# Mutating a minibinder against Chryseobacterium glutathione synthase

Target, glutathione synthase from Chryseobacterium (possibly one domain of it): MLNRNFTKAEFILNNENQYQLEFSIKEIGQGSNLTVERKNENGEYETIQAMITRLNDQIFIKWSEPFDGRLIFEK

Starting binder: GNKSKKIEKFTEEDKKRFRKVAEEKLEEARKEAGGSKKLQKLIDESVEASVKILNRYAKMAGEGSSADEIIEYTADHVQKLALYFVRKQ

Structure prediction before any mutation:
């Protein structure tokens, strides 16, 4: 299993008023076994059910607010 | 070396100009963050994350956008995000 850390500062607000992150399939694979974890106030990671959408060669992680977290994935 | 299009790259001078524009737009957010070290650090991180994506905005904005227009657009995004952080709570 691989991981990719991200911070709330990396999110962009999209035209649907959702906060999103963007990753390429070359970086994280097709996303078929992708887990999104949010870092809580205690510094611990919790799995969340973020919206995952795909367009062309990119995968988008969408949530109602920006957050610190990580992706857990397999290529 | 092979030189390609200059307009799709941001120089160190362009990055300095971006930081200056962003800080001007962030004045209100930093005032609202006040003495909160957590919020001030988060604003700092947002600026640096945006510096790293200037080239992405240049490509996304299309072939008609000037460096100054892309800098302004990216700084507006940073401002919106920073205001969100300081006003969310």
């Amino acid at each position: 299993m691989l991981n990719r850390n991200f911070t709330k500062a990396e999110f962009i607000l999209n035209n649907e008023n959702q906060y999103q992150l963007e990753f390429s399939i070359k970086e994280i694979g097709q996303g078929s076994n992708l887990t999104v974890e949010r870092k809580n106030e205690n510094g611990e990671y919790e799995t969340i059910q973020a919206m995952i959408t795909r367009l062309n060669d990119q995968i988008f992680i969408k949530w109602s607010e920006p957050f610190d977290g990580r992706l857990i994935f397999e290529k | 070396g092979n030189k390609s299009k200059k307009i799709e790259k941001f120089t160190e001078e362009d990055k300095k100009r971006f930081r200056k524009v962003a800080e001007e737009k962030l004045e209100e957010a930093r005032k609202e963050a006040g003495g909160s070290k957590k919020l001030q650090k988060l604003i700092d991180e947002s600026v640096e994350a945006s510096v790293k994506i200037l080239n992405r905005y240049a490509k996304m904005a299309g072939e008609g956008s000037s460096a100054d227009e892309i800098i302004e657009y990216t700084a507006d995004h940073v401002q919106k995000l920073a205001l969100y952080f300081v006003r969310k709570q």

Every structure and every effect on binding described here comes from computation rather than experiment.

## Round 1: tyrosine 57 to aspartate, tyrosine 84 to phenylalanine

The binder's Tyr57, on helix 2, rests against target Ile12, while Tyr84, on helix 3, meets target Tyr19 and Pro66. Binding-wise, the variant is predicted to be impaired, so the starting design remains the baseline. It cannot be placed reliably on the target. Putting a charge beside isoleucine could be responsible, as could losing the hydroxyl at 84.

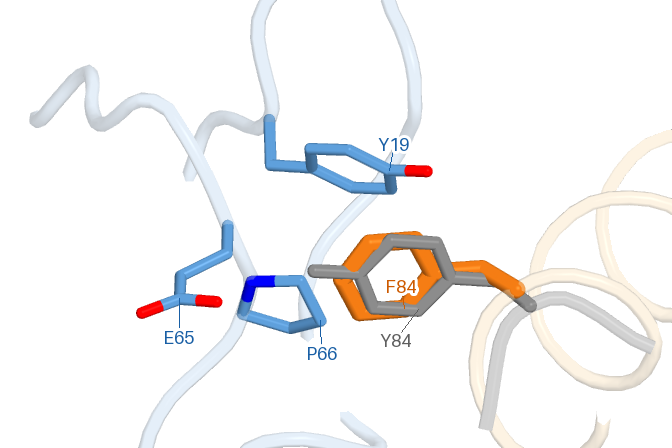
Tyrosine 84 to phenylalanine with target Tyr19, Glu65 and Pro66; the old side chain is gray, the new one orange and the target's residues blue. In every panel, a dashed line is a polar contact in that particular model; a bond that most other predictions lack is treated as absent in the text.

## Round 2: serine 46 to leucine, phenylalanine 85 to tryptophan

The binder's Ser46 grazes target Ala9, and Phe85 lies against target Lys8 and Pro66. Carrying both mutations, the modelled complex appears less stable than the baseline. Its arrangement is uncertain, but both replacements are larger, so crowding is plausible.

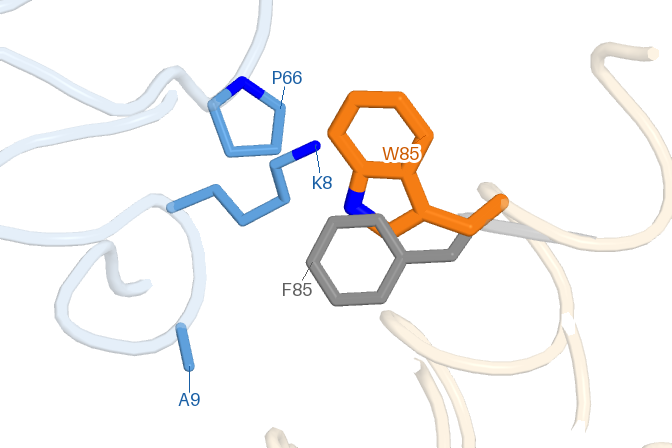
Phenylalanine 85 to tryptophan, with target Lys8, Ala9 and Pro66.

## Round 3: serine 46 to valine, isoleucine 53 to arginine

On binder helix 2, Ser46 only brushes target Ala9, and Ile53 has no lasting target contact. The pair greatly enhances predicted affinity and becomes the baseline.

Val46 now packs against Ala9. Arg53 hydrogen-bonds to the backbone of target Glu10 and lies along Glu10 and Ile12. Valine probably suits alanine's small nonpolar surface, while arginine offers reach and a hydrogen-bond donor. Either or both could drive the gain.

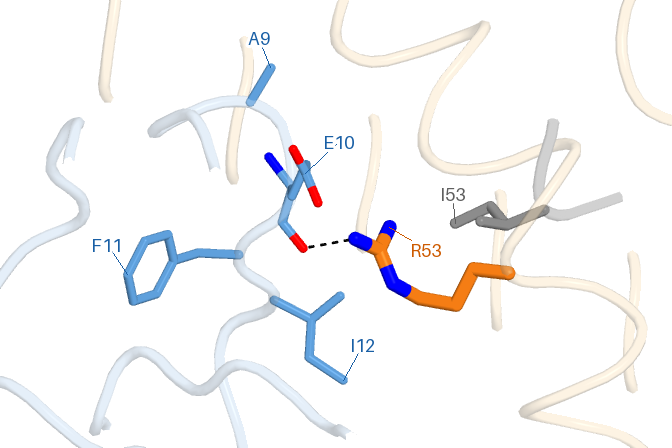
Isoleucine 53 to arginine, with target Ala9, Glu10, Phe11 and Ile12.

## Round 4: arginine 53 to glutamate, leucine 81 to asparagine

The binder's Arg53 engages target Glu10 and Ile12, and Leu81, on helix 3, touches target Ala9 and Tyr19. With these mutations installed, the binder is expected to be far inferior. No dependable binding mode emerges. Glutamate cannot donate arginine's hydrogen bond and may repel Glu10, while asparagine puts an amide into nonpolar packing.

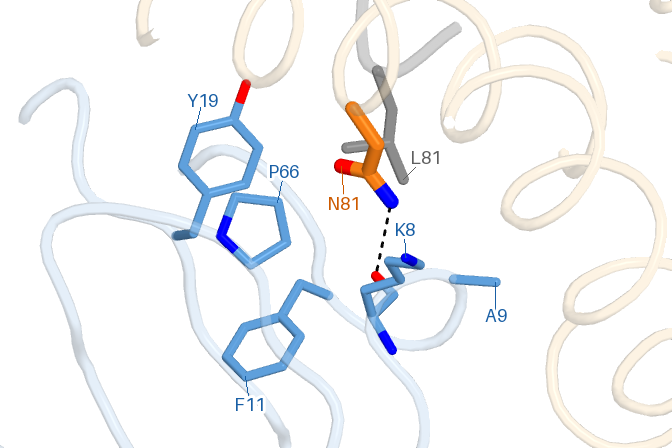
Leucine 81 to asparagine, with target Lys8, Ala9, Phe11, Tyr19 and Pro66.

## Round 5: glutamate 45 to aspartate, phenylalanine 85 to lysine

The binder's Glu45 skims target Ala9, while Phe85 covers target Lys8 and Pro66. The predicted interaction suffers badly, and the binder's placement is unresolved. Trading a ring for a positive charge near Lys8 looks unfavorable, though aspartate's poor fit to helices may also matter.

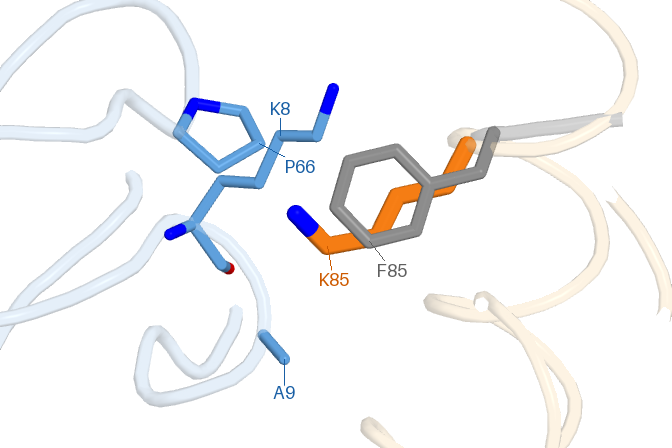
Phenylalanine 85 to lysine, laid onto the earlier design's pose, with target Lys8, Ala9 and Pro66.

## Round 6: glutamate 45 to glutamine, alanine 49 to leucine

On binder helix 2, Glu45 is at the fringe of target Ala9, and Ala49 touches target Glu10. Predicted binding is essentially unchanged, and the baseline stays.

Gln45 remains peripheral, while Leu49 reaches both Ala9 and Glu10. The binder's Arg56 and Met60 gain target Ile12, and Met60 also meets Asn14, but Leu81 loses Ala9. These shifts may cancel out.

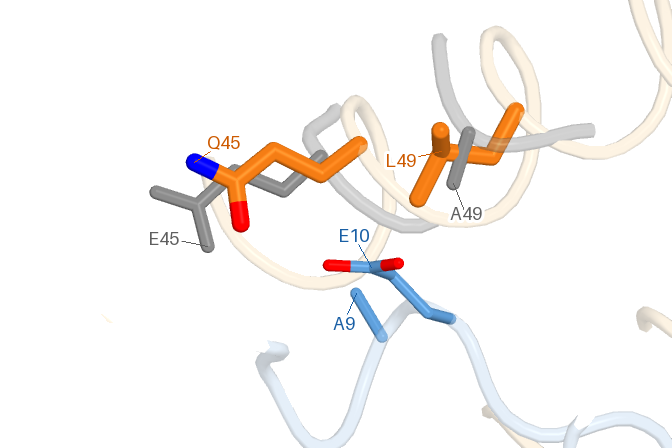
Alanine 49 to leucine and glutamate 45 to glutamine, with target Ala9 and Glu10.

## Round 7: histidine 77 to glutamine

His77, on binder helix 3, makes only glancing contact with target Ile12 and Leu13. Carrying glutamine, the modelled complex appears more stable, and this becomes the baseline.

Gln77 hydrogen-bonds to the backbone of Leu13, in a target strand. Its flexible amide probably finds a geometry that the rigid histidine ring cannot.

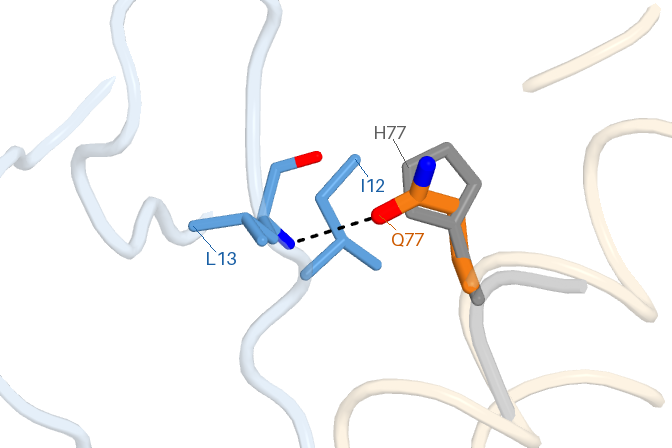
Histidine 77 to glutamine, with target Ile12 and Leu13.

## Round 8: lysine 59 to glycine, phenylalanine 85 to isoleucine

The binder's Lys59, on helix 2, forms a salt bridge with target Asp57, and Phe85 spans target Lys8 and Pro66. The pair sharply reduces predicted affinity.

Gly59 makes no stable contact, and Ile85 keeps Lys8 but misses Pro66, although binder Tyr84 picks up target Glu65. The lost bridge, the lost ring and glycine's tendency to loosen helices could all contribute.

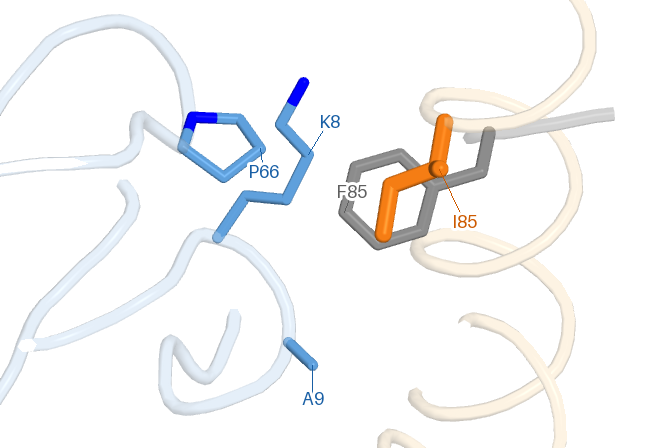
Phenylalanine 85 to isoleucine, with target Lys8, Ala9 and Pro66.

## Round 9: leucine 42 to proline, leucine 81 to phenylalanine

Leu42, on binder helix 2, leans on target Lys8, and Leu81 touches target Ala9 and Tyr19. With both replaced, the binder is expected to be much weaker. There is no trustworthy pose to inspect, but proline could distort the helix and phenylalanine could be too large.

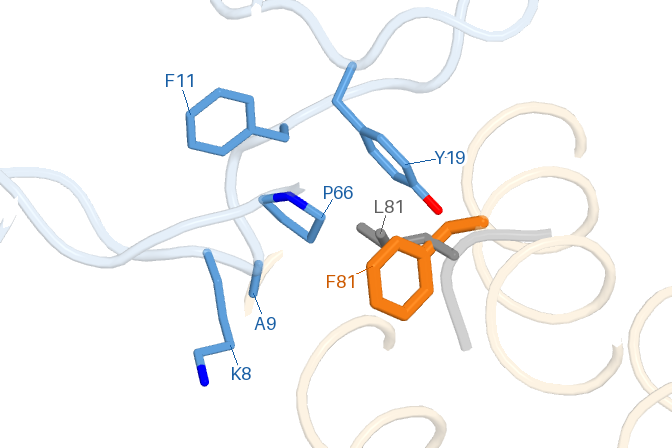
Leucine 81 to phenylalanine, with target Lys8, Ala9, Phe11, Tyr19 and Pro66.

## Round 10: valine 46 to tryptophan, lysine 80 to valine

The binder's Val46 sits against target Ala9, while Lys80, on helix 3, just reaches target Leu13. The computed interaction suffers heavily, with no convincing docked arrangement. Tryptophan may overfill a space that accommodates valine, though the mutation at 80 cannot be excluded.

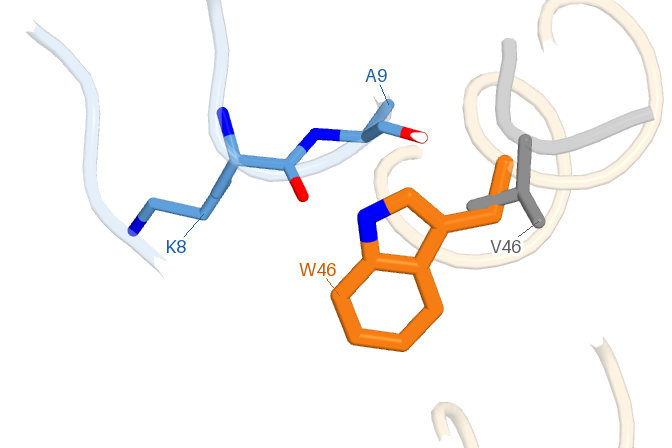
Valine 46 to tryptophan, with target Lys8 and Ala9.

## Round 11: leucine 42 to glutamate, glutamine 77 to valine

The binder's Leu42 contacts target Lys8, and Gln77 bonds to the target's Leu13 backbone. Binding-wise, the variant is predicted to be severely impaired, and its position on the target is uncertain. Valine's side chain cannot make that hydrogen bond, and any attraction between glutamate and Lys8 seems insufficient to rescue the pair.

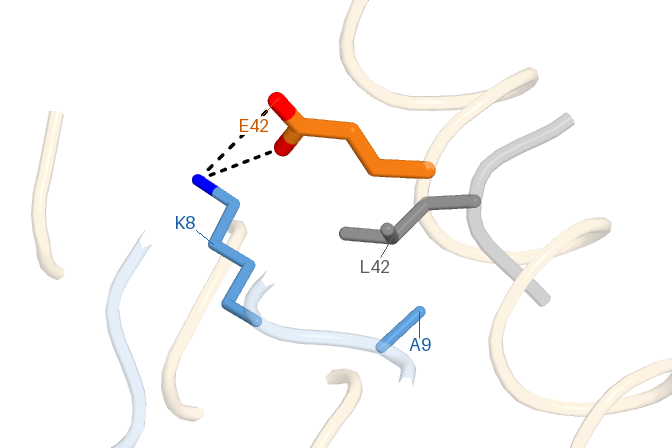
Leucine 42 to glutamate, with target Lys8 and Ala9.

## Round 12: leucine 42 to isoleucine, lysine 88 to arginine

The binder's Leu42 lies along target Lys8, and Lys88, on helix 3, forms a salt bridge with target Glu65. Carrying these mutations, the modelled complex appears far less stable.

Arg88 retains the bridge, but Ile42 loses steady contact with the target. That suggests leucine's shape matters beyond its hydrophobicity, although neither mutation is tested alone.

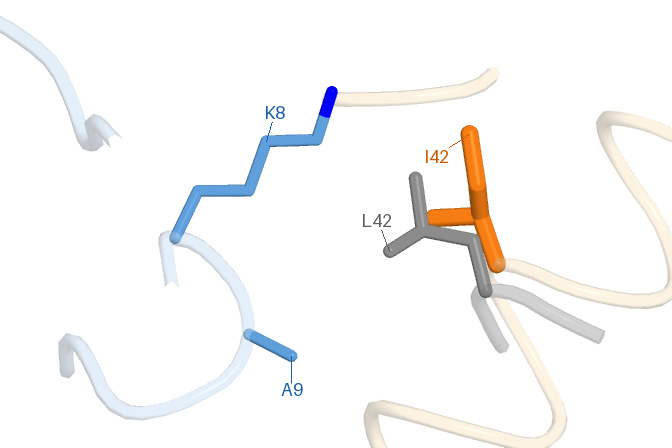
Leucine 42 to isoleucine, with target Lys8 and Ala9.

## Round 13: arginine 56 to glycine, phenylalanine 85 to tyrosine

Arg56, on binder helix 2, touches target Glu22 and forms a salt bridge with Glu27, despite sitting near the like-charged Arg4. Binder Phe85 meets target Lys8 and Pro66. The pair greatly reduces predicted affinity and yields no reliable pose. Glycine removes the side chain behind Arg56's contacts, while tyrosine adds a hydroxyl that may not fit.

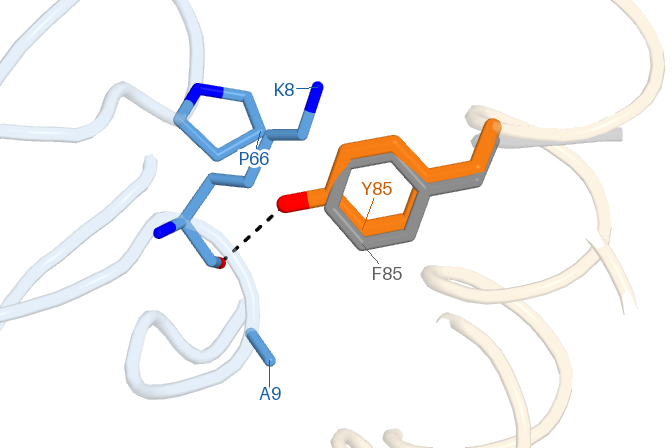
Phenylalanine 85 to tyrosine, with target Lys8, Ala9 and Pro66.

## Round 14: lysine 59 to tyrosine, methionine 60 to histidine

On binder helix 2, Lys59 pairs with target Asp57, and Met60 touches target Glu22 and Phe60. With both mutations installed, the binder is expected to be roughly equivalent, so the baseline stays.

Tyr59 hydrogen-bonds to Asp57. His60 hydrogen-bonds to Glu22 and packs against it and target Gln58. These new polar contacts apparently compensate for the ones given up.

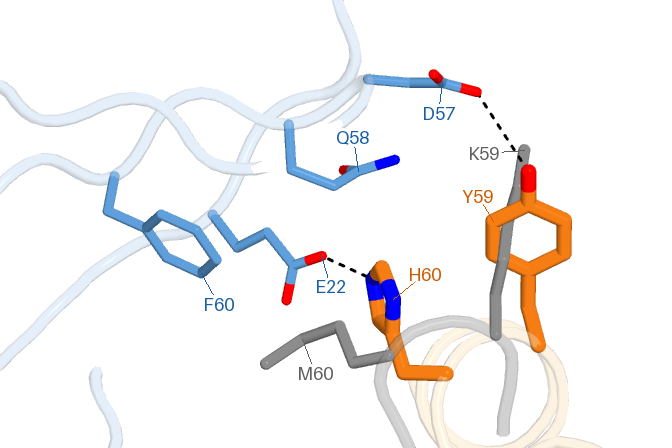
Methionine 60 to histidine and lysine 59 to tyrosine, with target Glu22, Asp57, Gln58 and Phe60.

## Round 15: phenylalanine 85 to tyrosine

This time only binder Phe85, against target Lys8 and Pro66, is mutated. The predicted interaction suffers greatly, and the complex cannot be modelled with confidence. One added hydroxyl is therefore enough for a large loss, perhaps because it lacks room or a bonding partner.

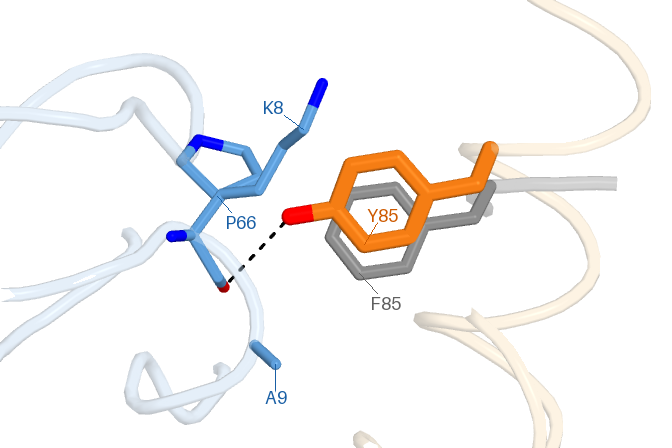
Phenylalanine 85 to tyrosine, with target Lys8, Ala9 and Pro66.

## Round 16: leucine 81 to phenylalanine

The binder's Leu81, touching target Ala9 and Tyr19, is now mutated alone. Predicted binding is strongly impaired, again without a credible pose. The loss needs no help from round 9's proline, and since both residues are hydrophobic, size or shape is the likely cause.

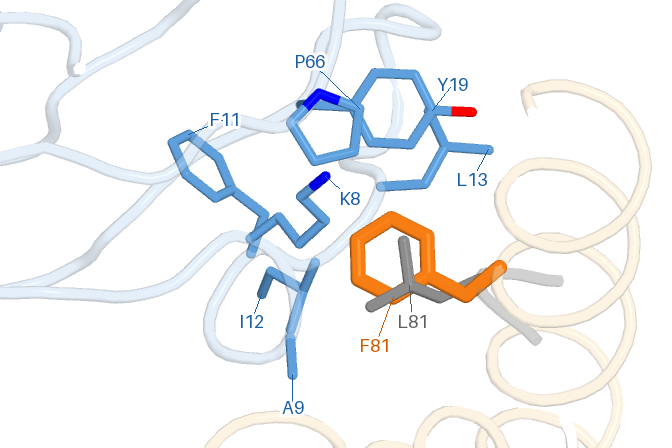
Leucine 81 to phenylalanine, with target Lys8, Ala9, Phe11, Ile12, Leu13, Tyr19 and Pro66.

## Round 17: alanine 49 to isoleucine, valine 51 to alanine

On binder helix 2, Ala49 touches target Glu10, while Val51 has no regular target contact. Carrying both mutations, the modelled complex appears far more stable and becomes the baseline.

Ile49 covers Ala9 and Glu10, and Ala51 stays out of contact. The binder's Leu42 gains Ala9, Arg53 forms a salt bridge with Glu10, and Arg56 gains Ile12. Meanwhile Arg56 loses target Glu27, Leu81 loses Ala9 and Tyr84 loses Tyr19.

Leucine at 49 reached the same target residues in round 6 without a gain, so coverage alone is no explanation. Isoleucine's shape may fit better, or Ala51 may let the helix resettle.

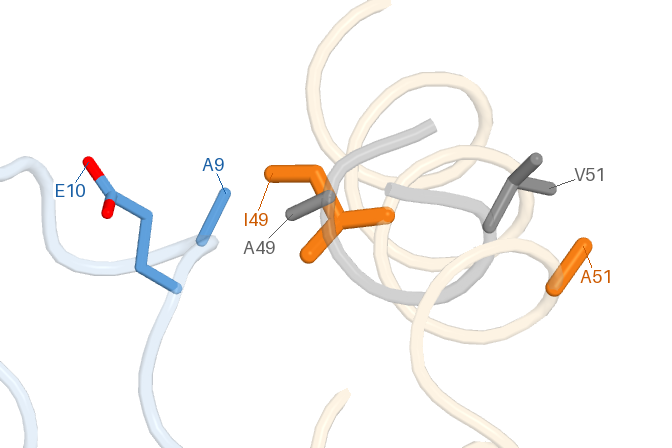
Alanine 49 to isoleucine and valine 51 to alanine, with target Ala9 and Glu10.

## Round 18: leucine 81 to threonine

In this baseline, binder Leu81 packs against target Tyr19. The substitution is about neutral for predicted affinity and is not kept. Thr81 preserves that contact, and binder Tyr84 gains packing with target Glu65. A smaller side chain seems sufficient here.

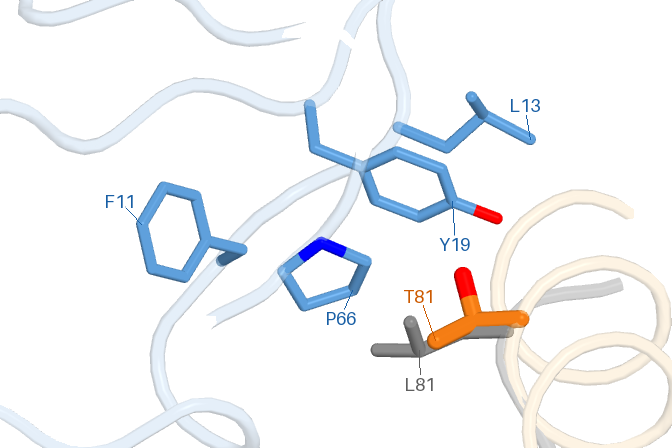
Leucine 81 to threonine, with target Phe11, Leu13, Tyr19 and Pro66.

## The resulting design

The best design is round 17's, with a confidently modelled interface and far better predicted binding than the start. It carries Val46, Ile49, Ala51, Arg53 and Gln77.

Final binder: GNKSKKIEKFTEEDKKRFRKVAEEKLEEARKEAGGSKKLQKLIDEVVEISAKRLNRYAKMAGEGSSADEIIEYTADQVQKLALYFVRKQ

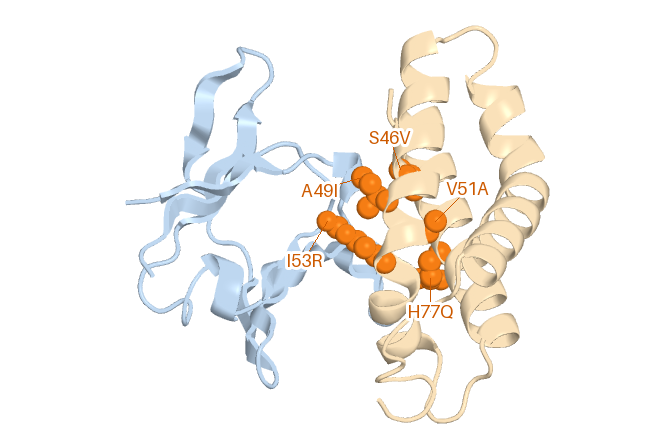
The whole final complex, with the target pale blue, the binder pale orange and side chains that differ from the start as orange spheres.

## What this target wants from a binder

The predictions favor moderately sized nonpolar side chains over the target's Lys8, Ala9 and Glu10: Leu42, Val46 and Ile49 on helix 2. From helix 3, they favor Phe85 against Lys8 and Pro66, and leucine or threonine at 81 against Tyr19. Binder Tyr57 packs against Ile12, and Tyr84 against Pro66.

Around this packing, they favor long side chains with polar tips: Arg53 for Glu10's backbone and charge, Gln77 for Leu13's backbone, Arg56 near Glu22, and Lys88 opposite Glu65. Positions 59 and 60 appear more tolerant.

The clearest things to avoid are tyrosine at 85 and phenylalanine at 81, each predicted to be very costly alone. Paired mutations also argue, less directly, against other replacements at 85, replacing Leu42, bulk at 46, acids at 53 or 57, and glycine or proline in helix 2.